An arginine on a loop of the target is the most distinctive residue of this site, meeting acidic and nonpolar side chains of the binder at once. It belongs to an ABC-type transport auxiliary lipoprotein family protein from an unclassified Brevundimonas, possibly represented here by a single domain. Every structure below is computed, and every effect comes from comparing predictions rather than from measurement.

Target sequence: MTGASFTRTALKLASAFAVTAALSGCALLSTPDPVQTYRFGGEAPEVVNSAVAARTVAVALRRIDFPEASKGDRILGITGTEAAYIGGARWISPAEVLFNDALEATFASRPDQVRLIGRREVGASTRVLSLDVTTFEARYDYAGAVPTVVISARARMVVLPERSVTSEQVFTVRQPATENRVSSIVAAFDIATRDLNTQLLEWTAGETD

Starting design, a 77-residue minibinder: SDPIEEFPPGDEPLYVLIDPPRSREEEEAIRRELRELRERSEGGYKAYLLKVDDDMAAIMFSRAFAREILEIVERYQ

Modelled complex:
Amino acid sequence: MTGASFTRTALKLASAFAVTAALSGCALLSTPDPVQTYRFGGEAPEVVNSAVAARTVAVALRRIDFPEASKGDRILGITGTEAAYIGGARWISPAEVLFNDALEATFASRPDQVRLIGRREVGASTRVLSLDVTTFEARYDYAGAVPTVVISARARMVVLPERSVTSEQVFTVRQPATENRVSSIVAAFDIATRDLNTQLLEWTAGETD
Amino acid sequence: SDPIEEFPPGDEPLYVLIDPPRSREEEEAIRRELRELRERSEGGYKAYLLKVDDDMAAIMFSRAFAREILEIVERYQ
Repeated sequence: MTGASFTRTALKLASAFAVTAALSGCALLSTPDPVQTYRFGGEAPEVVNSAVAARTVAVALRRIDFPEASKGDRILGITGTEAAYIGGARWISPAEVLFNDALEATFASRPDQVRLIGRREVGASTRVLSLDVTTFEARYDYAGAVPTVVISARARMVVLPERSVTSEQVFTVRQPATENRVSSIVAAFDIATRDLNTQLLEWTAGETD
Repeated sequence: SDPIEEFPPGDEPLYVLIDPPRSREEEEAIRRELRELRERSEGGYKAYLLKVDDDMAAIMFSRAFAREILEIVERYQ
């Protein structure tokens, strides 16, 4: 008699553990609210062919520094002294990656002006472009306003072998969104990024002539 | 760090851009190999490690060392 009672008790304890483990797993399967992802800089500029490309000056690009609050996959909104990320939206990749890719695409579209060179590439002379992005945000005058995208960056040119800064320029672009909607703000980031990168390319070309 | 000597006339410097050495030991190993190249030519040809910043370095060298420099880059990069 006692052997059958003992067996039923062990079976009930085993079932309780199995149910407990299953319930613990359900929390790991819960889904967050949907988040729309966005990109900027995705449309590459048309490449310009040039008969004089062989005389284009080579420039190395060091890693672009990005503000900590802006470099990730969230879209930073600033209202006076208040900072908040725009809800329901993320960049498809970290903003610093999207910006770096957009910058490289802009330079690649004008191989007649500046040729970016990479690590392990040999050259007769080398200039190093250093870019420090200091501002990358949607700026609101007040809660609910139509924001302006503000991007600011400091560029420095370093020449080898001296390793001295020969030139420095601050760029600031302000691009109003058309309305206070994420898609309009993203479009403003895309325009502002393209504008800043175009100005940077032109400045870089002028420093290398 | 070795003093950087002037390149002879007609020996225009070449540069290869590299990641900075990952440690003091790796940096010294690279500097030693570059010094050995310079000594092999009795100072006739040049090879130097330039630290640009925390993200980038370069090797400045005579064309005569191009093969040896690329082998060093392969070994340490």

That arginine is R119, and the target's R62, R63, R120 and R163 add further positive charge. The binder's first strand runs along the target loop from R119 to T126, with backbone hydrogen bonds from Y15 to target G123 and from L17 to target R120. Binder D53, D54 and D55 face R62 and R119. All substitutions are in the binder, and each variant is built on and compared with the incumbent, the best design so far.

L17Y+D53A has a strongly unfavorable predicted effect on binding. In the incumbent, L17 lies against the target's A60, I117, R119 and T126, while D53, on the second strand, forms a salt bridge with target R62. The variant has no reliable pose. Either the bulkier ring or the missing charge could be responsible.

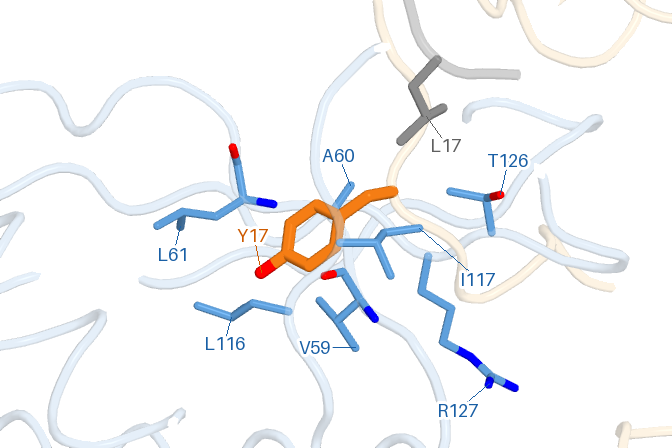
L17Y, laid onto the earlier design's pose near target A60, I117 and T126, with the old side chain gray, the new one orange and target residues blue. These views use one predicted model apiece and draw its polar contacts as dashes; a bond that most other predictions lack is treated as absent in the text.

If L14I+L50D is applied, predicted binding falls sharply. L14, on the first strand, had touched target V122 and A124, and L50, on the second, target P161 and R163. The variant cannot be placed with confidence. Aspartate may be a poor partner for the nonpolar proline ring, but the altered branching at position 14 could also matter.

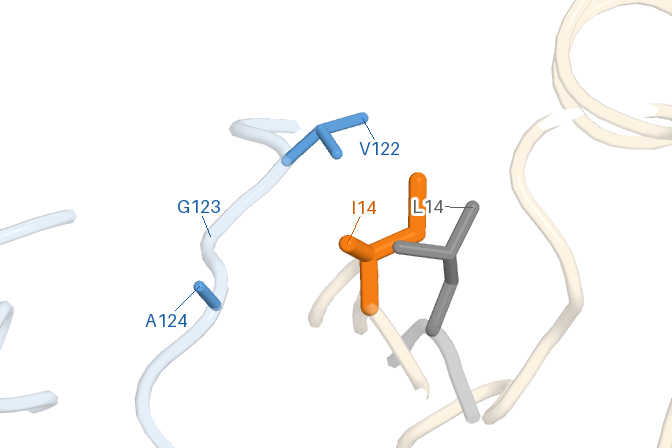
L14I beside target V122, G123 and A124.

By the model's reckoning, K51E+A57Y binds more strongly than the incumbent. K51, on the second strand, only grazed target R163, whereas E51 hydrogen-bonds to it through the backbone, and binder V52 gains contact with target L160. Position 57, on the third strand, has no lasting target contact before or after. Reversing a positive charge near arginine is a plausible cause, though neither substitution is tested alone. Both are carried forward.

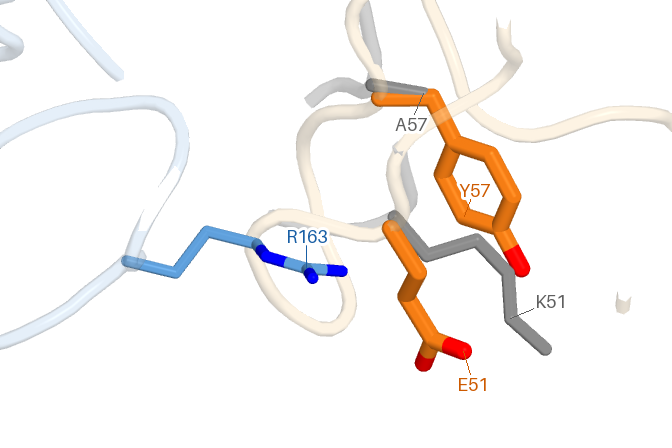
K51E+A57Y, shown with target R163.

For M56E+Q77W, the predicted effect is unfavorable. M56, on the third strand, rests on target R62, R119 and V128. Glutamate keeps R62 and forms a salt bridge with R119, but gives up the valine. At the binder's C-terminus, tryptophan still touches target R120 but lacks the backbone hydrogen bond Q77 makes in the incumbent. Binder D54 also loses its bridge to R62, and D55 comes close to the like-charged target D65. The new ion pair apparently does not repay these costs.

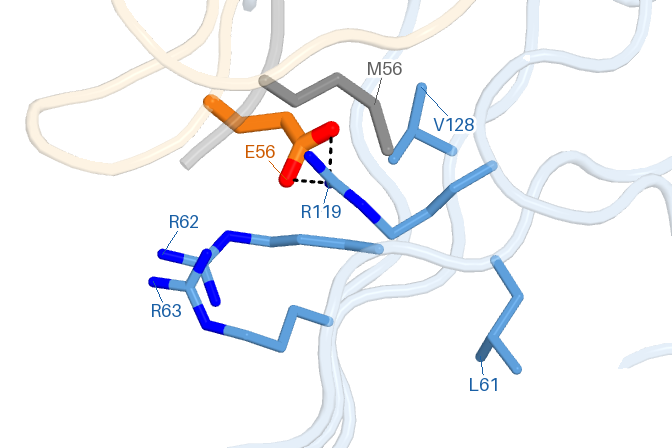
M56E among target R62, R119 and V128.

Applying A58Y lowers predicted binding greatly. The third-strand alanine scarcely reaches target L160, while tyrosine presses against both L160 and R163. However, binder L50 loses target P161, D53 no longer packs against target R62, and D54 loses its salt bridge there. The large ring probably makes its own contacts by displacing others.

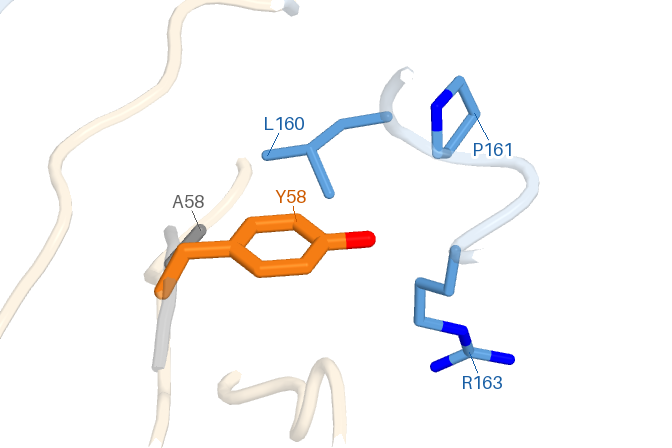
A58Y next to target L160, P161 and R163.

The D19P+V73L variant is computed to be a weaker binder than the incumbent. Proline, in the loop after the first strand, touches target R119 but cannot replace the aspartate's salt bridge. On the second helix, leucine only brushes target R120, against which valine had packed. Binder D55 also loses its hydrogen bond to the backbone of target R63. A weakened hold on the arginines is a reasonable explanation, although the shares of the two substitutions are unknown.

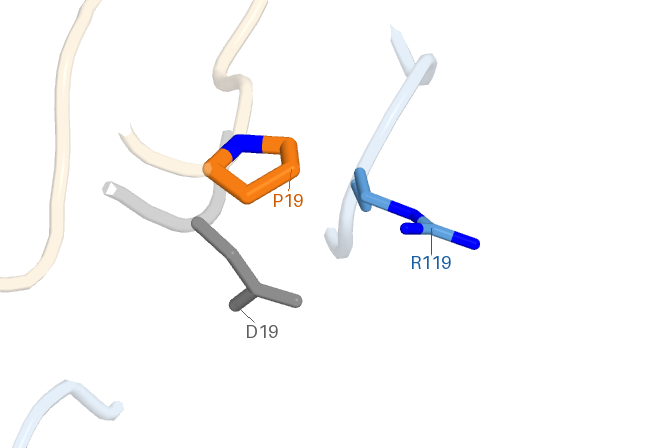
D19P beside target R119.

D54N+D55Y is unfavorable for predicted binding. In the incumbent, these loop aspartates form salt bridges, D54 with target R62 and D55 with target R63 and R119. N54 makes no persistent contact. Y55 lies against R62 and R63 and keeps the backbone hydrogen bond to R119, but carries no charge. Packing seems an inadequate replacement for ion pairing here.

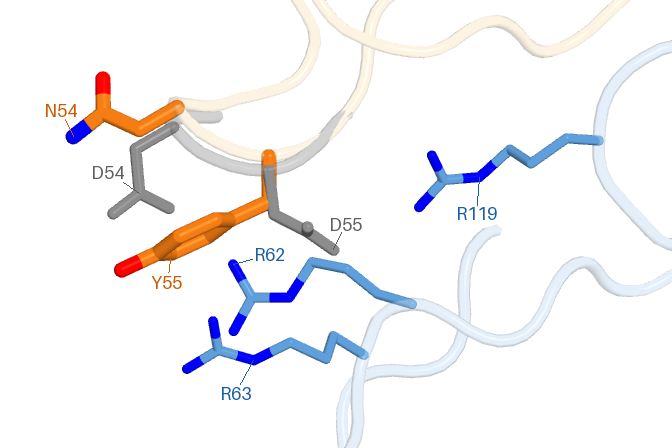
D54N+D55Y with target R62, R63 and R119.

With A66E, binding is expected to rise. The alanine, on the second helix, has no consistent target contact, and glutamate merely skims target V122, while binder V16 gains contact with target E121. These small changes do not clearly explain the gain, though added negative charge may suit so basic a site. A66E joins the incumbent.

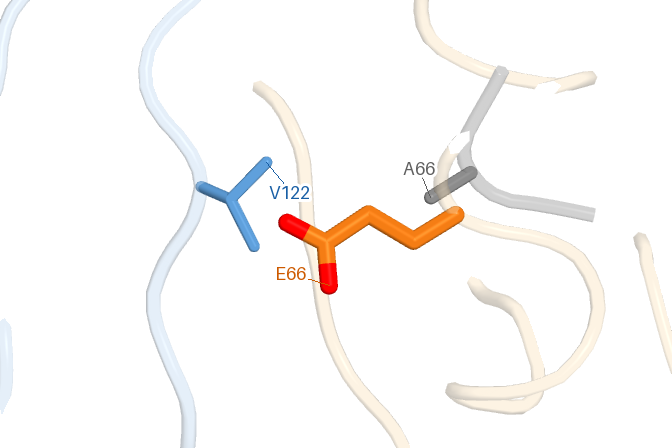
A66E near target V122.

The model rates I18Q+D53W a far weaker binder than the incumbent. I18, on the first strand, had only marginal contact with target R119, whereas D53 was paired with target R62. No dependable pose emerges, as with the earlier variant that removed D53. That recurrence points toward the salt bridge, but a polar glutamine might also unsettle the strand.

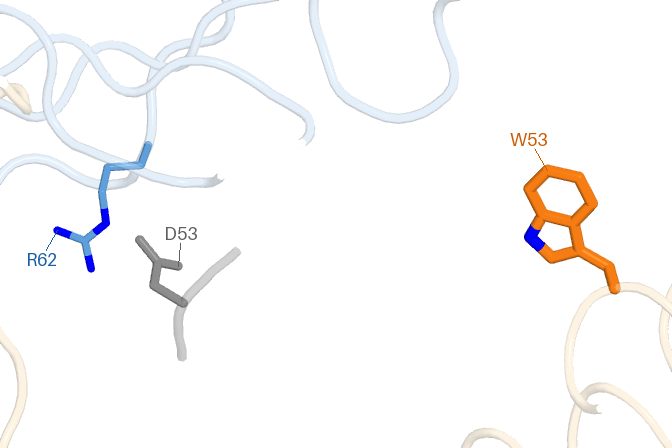
D53W, laid onto the earlier design's pose beside target R62.

The predicted effect of V16L is unfavorable. Leucine keeps this first-strand position's contacts with target R120 and E121 and adds V122, while binder Y15 gains target P161. The contacts therefore do not account for the decline. One possibility is that β-branched valine better supports the extended backbone.

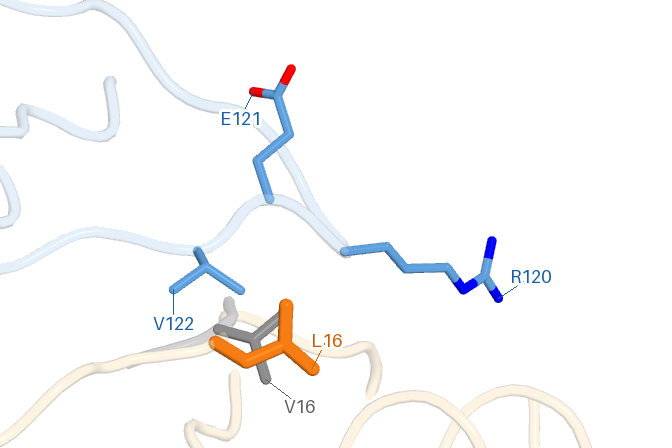
V16L against target R120, E121 and V122.

If P13K+Q77E is introduced, predicted binding drops steeply. Just before the first strand, P13 lightly touches target A124 and S125, and lysine touches G123 and A124 just as lightly. E77 adds a salt bridge with target R120, while binder V16 loses target E121. These contacts hardly explain so large a fall. Losing proline's rigidity or placing a lysine near a basic surface may contribute, but the pair cannot be separated.

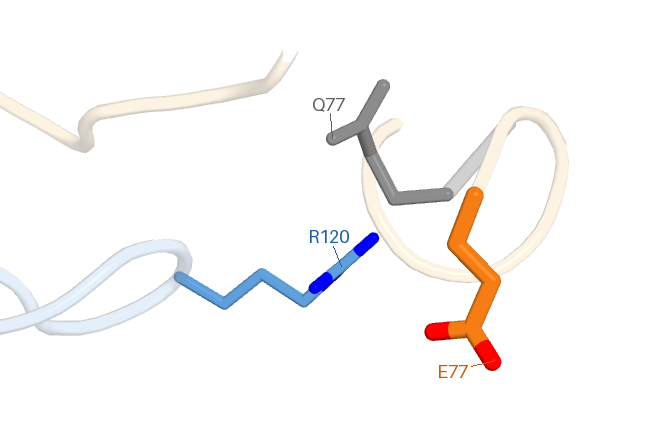
Q77E beside target R120.

In the model, L17Y alone binds more strongly than the incumbent. Tyrosine retains leucine's contacts with target A60 and I117 and its backbone pairing with R120. It gives up R119, but reaches V128 and L160 and hydrogen-bonds to the backbone of S125. Binder V52 gains target V128, while L50 loses target R163. The ring appears to fit this largely nonpolar patch well, and L17Y is retained. The result casts suspicion on D53A in the first variant, although the background has since changed.

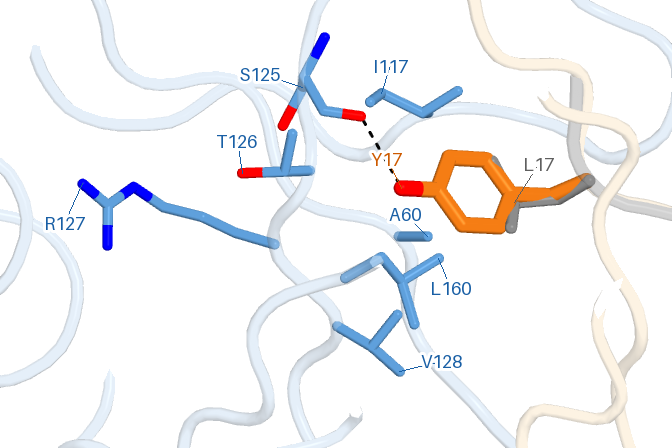
L17Y among target A60, I117, S125, V128 and L160.

Q77N is neutral for predicted binding. The shorter amide trades packing against target R120 for hydrogen bonds to it, and binder Y17 loses contact with target I117. The changes may roughly cancel, and the incumbent stays.

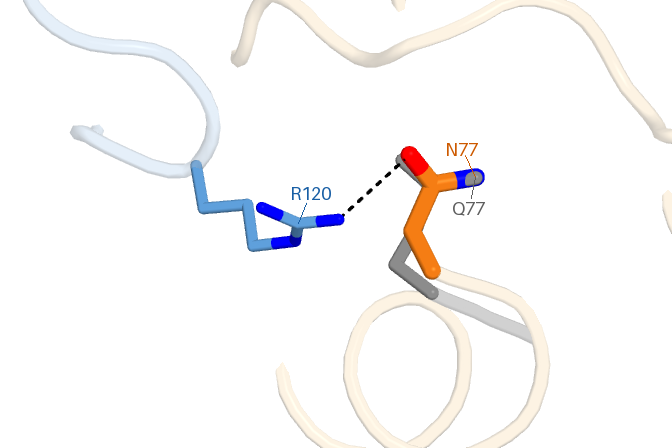
Q77N beside target R120.

When I18L is applied, predicted binding stays about level. Both isomers only graze target R119, so the exchange preserves nonpolar character and changes little at the interface. The incumbent keeps I18.

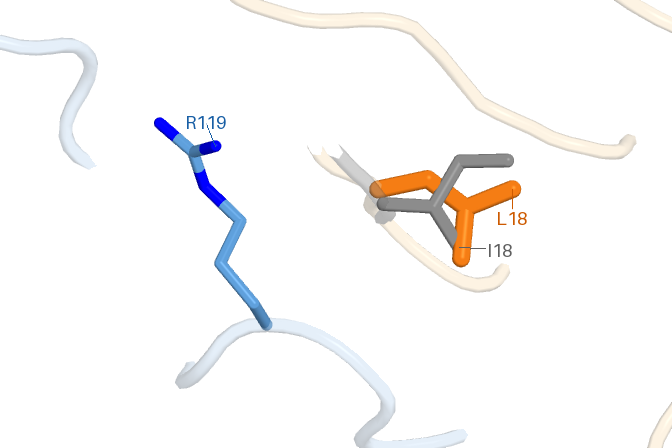
I18L near target R119.

By the model's estimate, Y17H+E74A binds about as well as the incumbent. Histidine keeps target A60 and the backbone pairing with R120, but loses I117, V128, L160 and the hydrogen bond to S125. On the second helix, alanine drops the faint contact of E74 with R120. Binder L14 gains target A124, and V52 loses target V128. The even result is not evident from these contacts: a smaller ring may suffice, or E74A may offset a loss. Neither substitution is adopted.

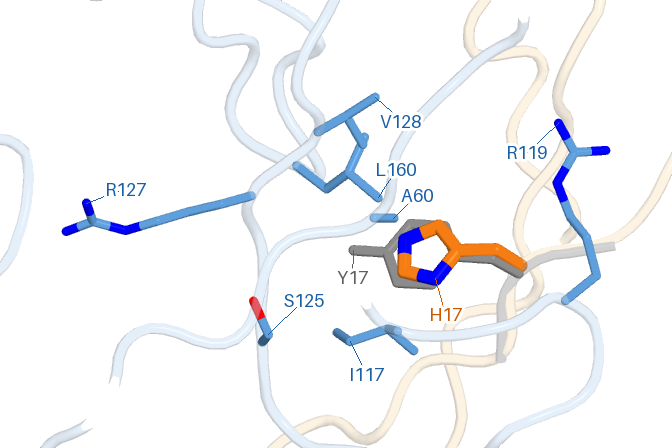
Y17H with target A60, I117, S125, V128 and L160.

The best design overall carries L17Y+K51E+A57Y+A66E. It has a confidently modelled interface and is predicted to bind far better than the starting design.

Final design: SDPIEEFPPGDEPLYVYIDPPRSREEEEAIRRELRELRERSEGGYKAYLLEVDDDMYAIMFSRAFEREILEIVERYQ

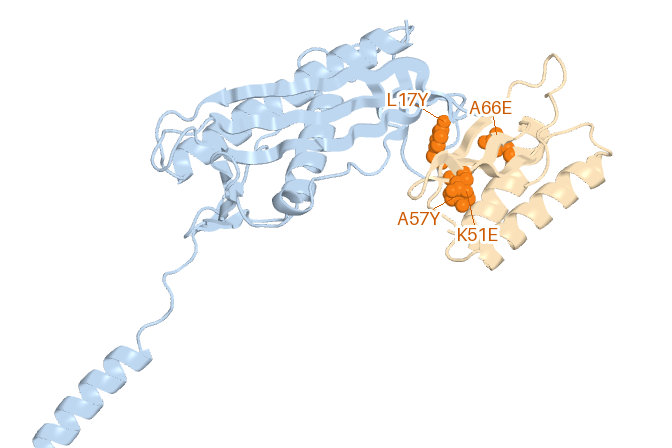
The final complex, with the target pale blue, the binder pale orange and the side chains that differ from the start as orange spheres.

For this target, the predictions favor a binder strand whose backbone pairs with target G123 and R120 through positions 15 and 17. Valine is preferred to leucine at 16, and tyrosine to leucine at 17, facing target A60, I117, V128 and L160. Binder L14, L50, V52, M56, M60 and F61 supply further nonpolar contact, chiefly with target V122, V128, L160 and P161. Around this packing, the predictions favor aspartates at binder positions 19, 53, 54 and 55 to meet target R62, R63 and R119, although the evidence comes from paired substitutions. Glutamate helps at 66 and, together with A57Y, at 51. Conservative exchanges are tolerated at 18 and 77.

The predictions argue against removing those aspartates, placing a bulky ring at 58, or assuming that any acid near an arginine will help. Variants with new acids at 50, 56 or 77, each accompanied by a second substitution, are all predicted to bind more weakly, even where a new salt bridge forms.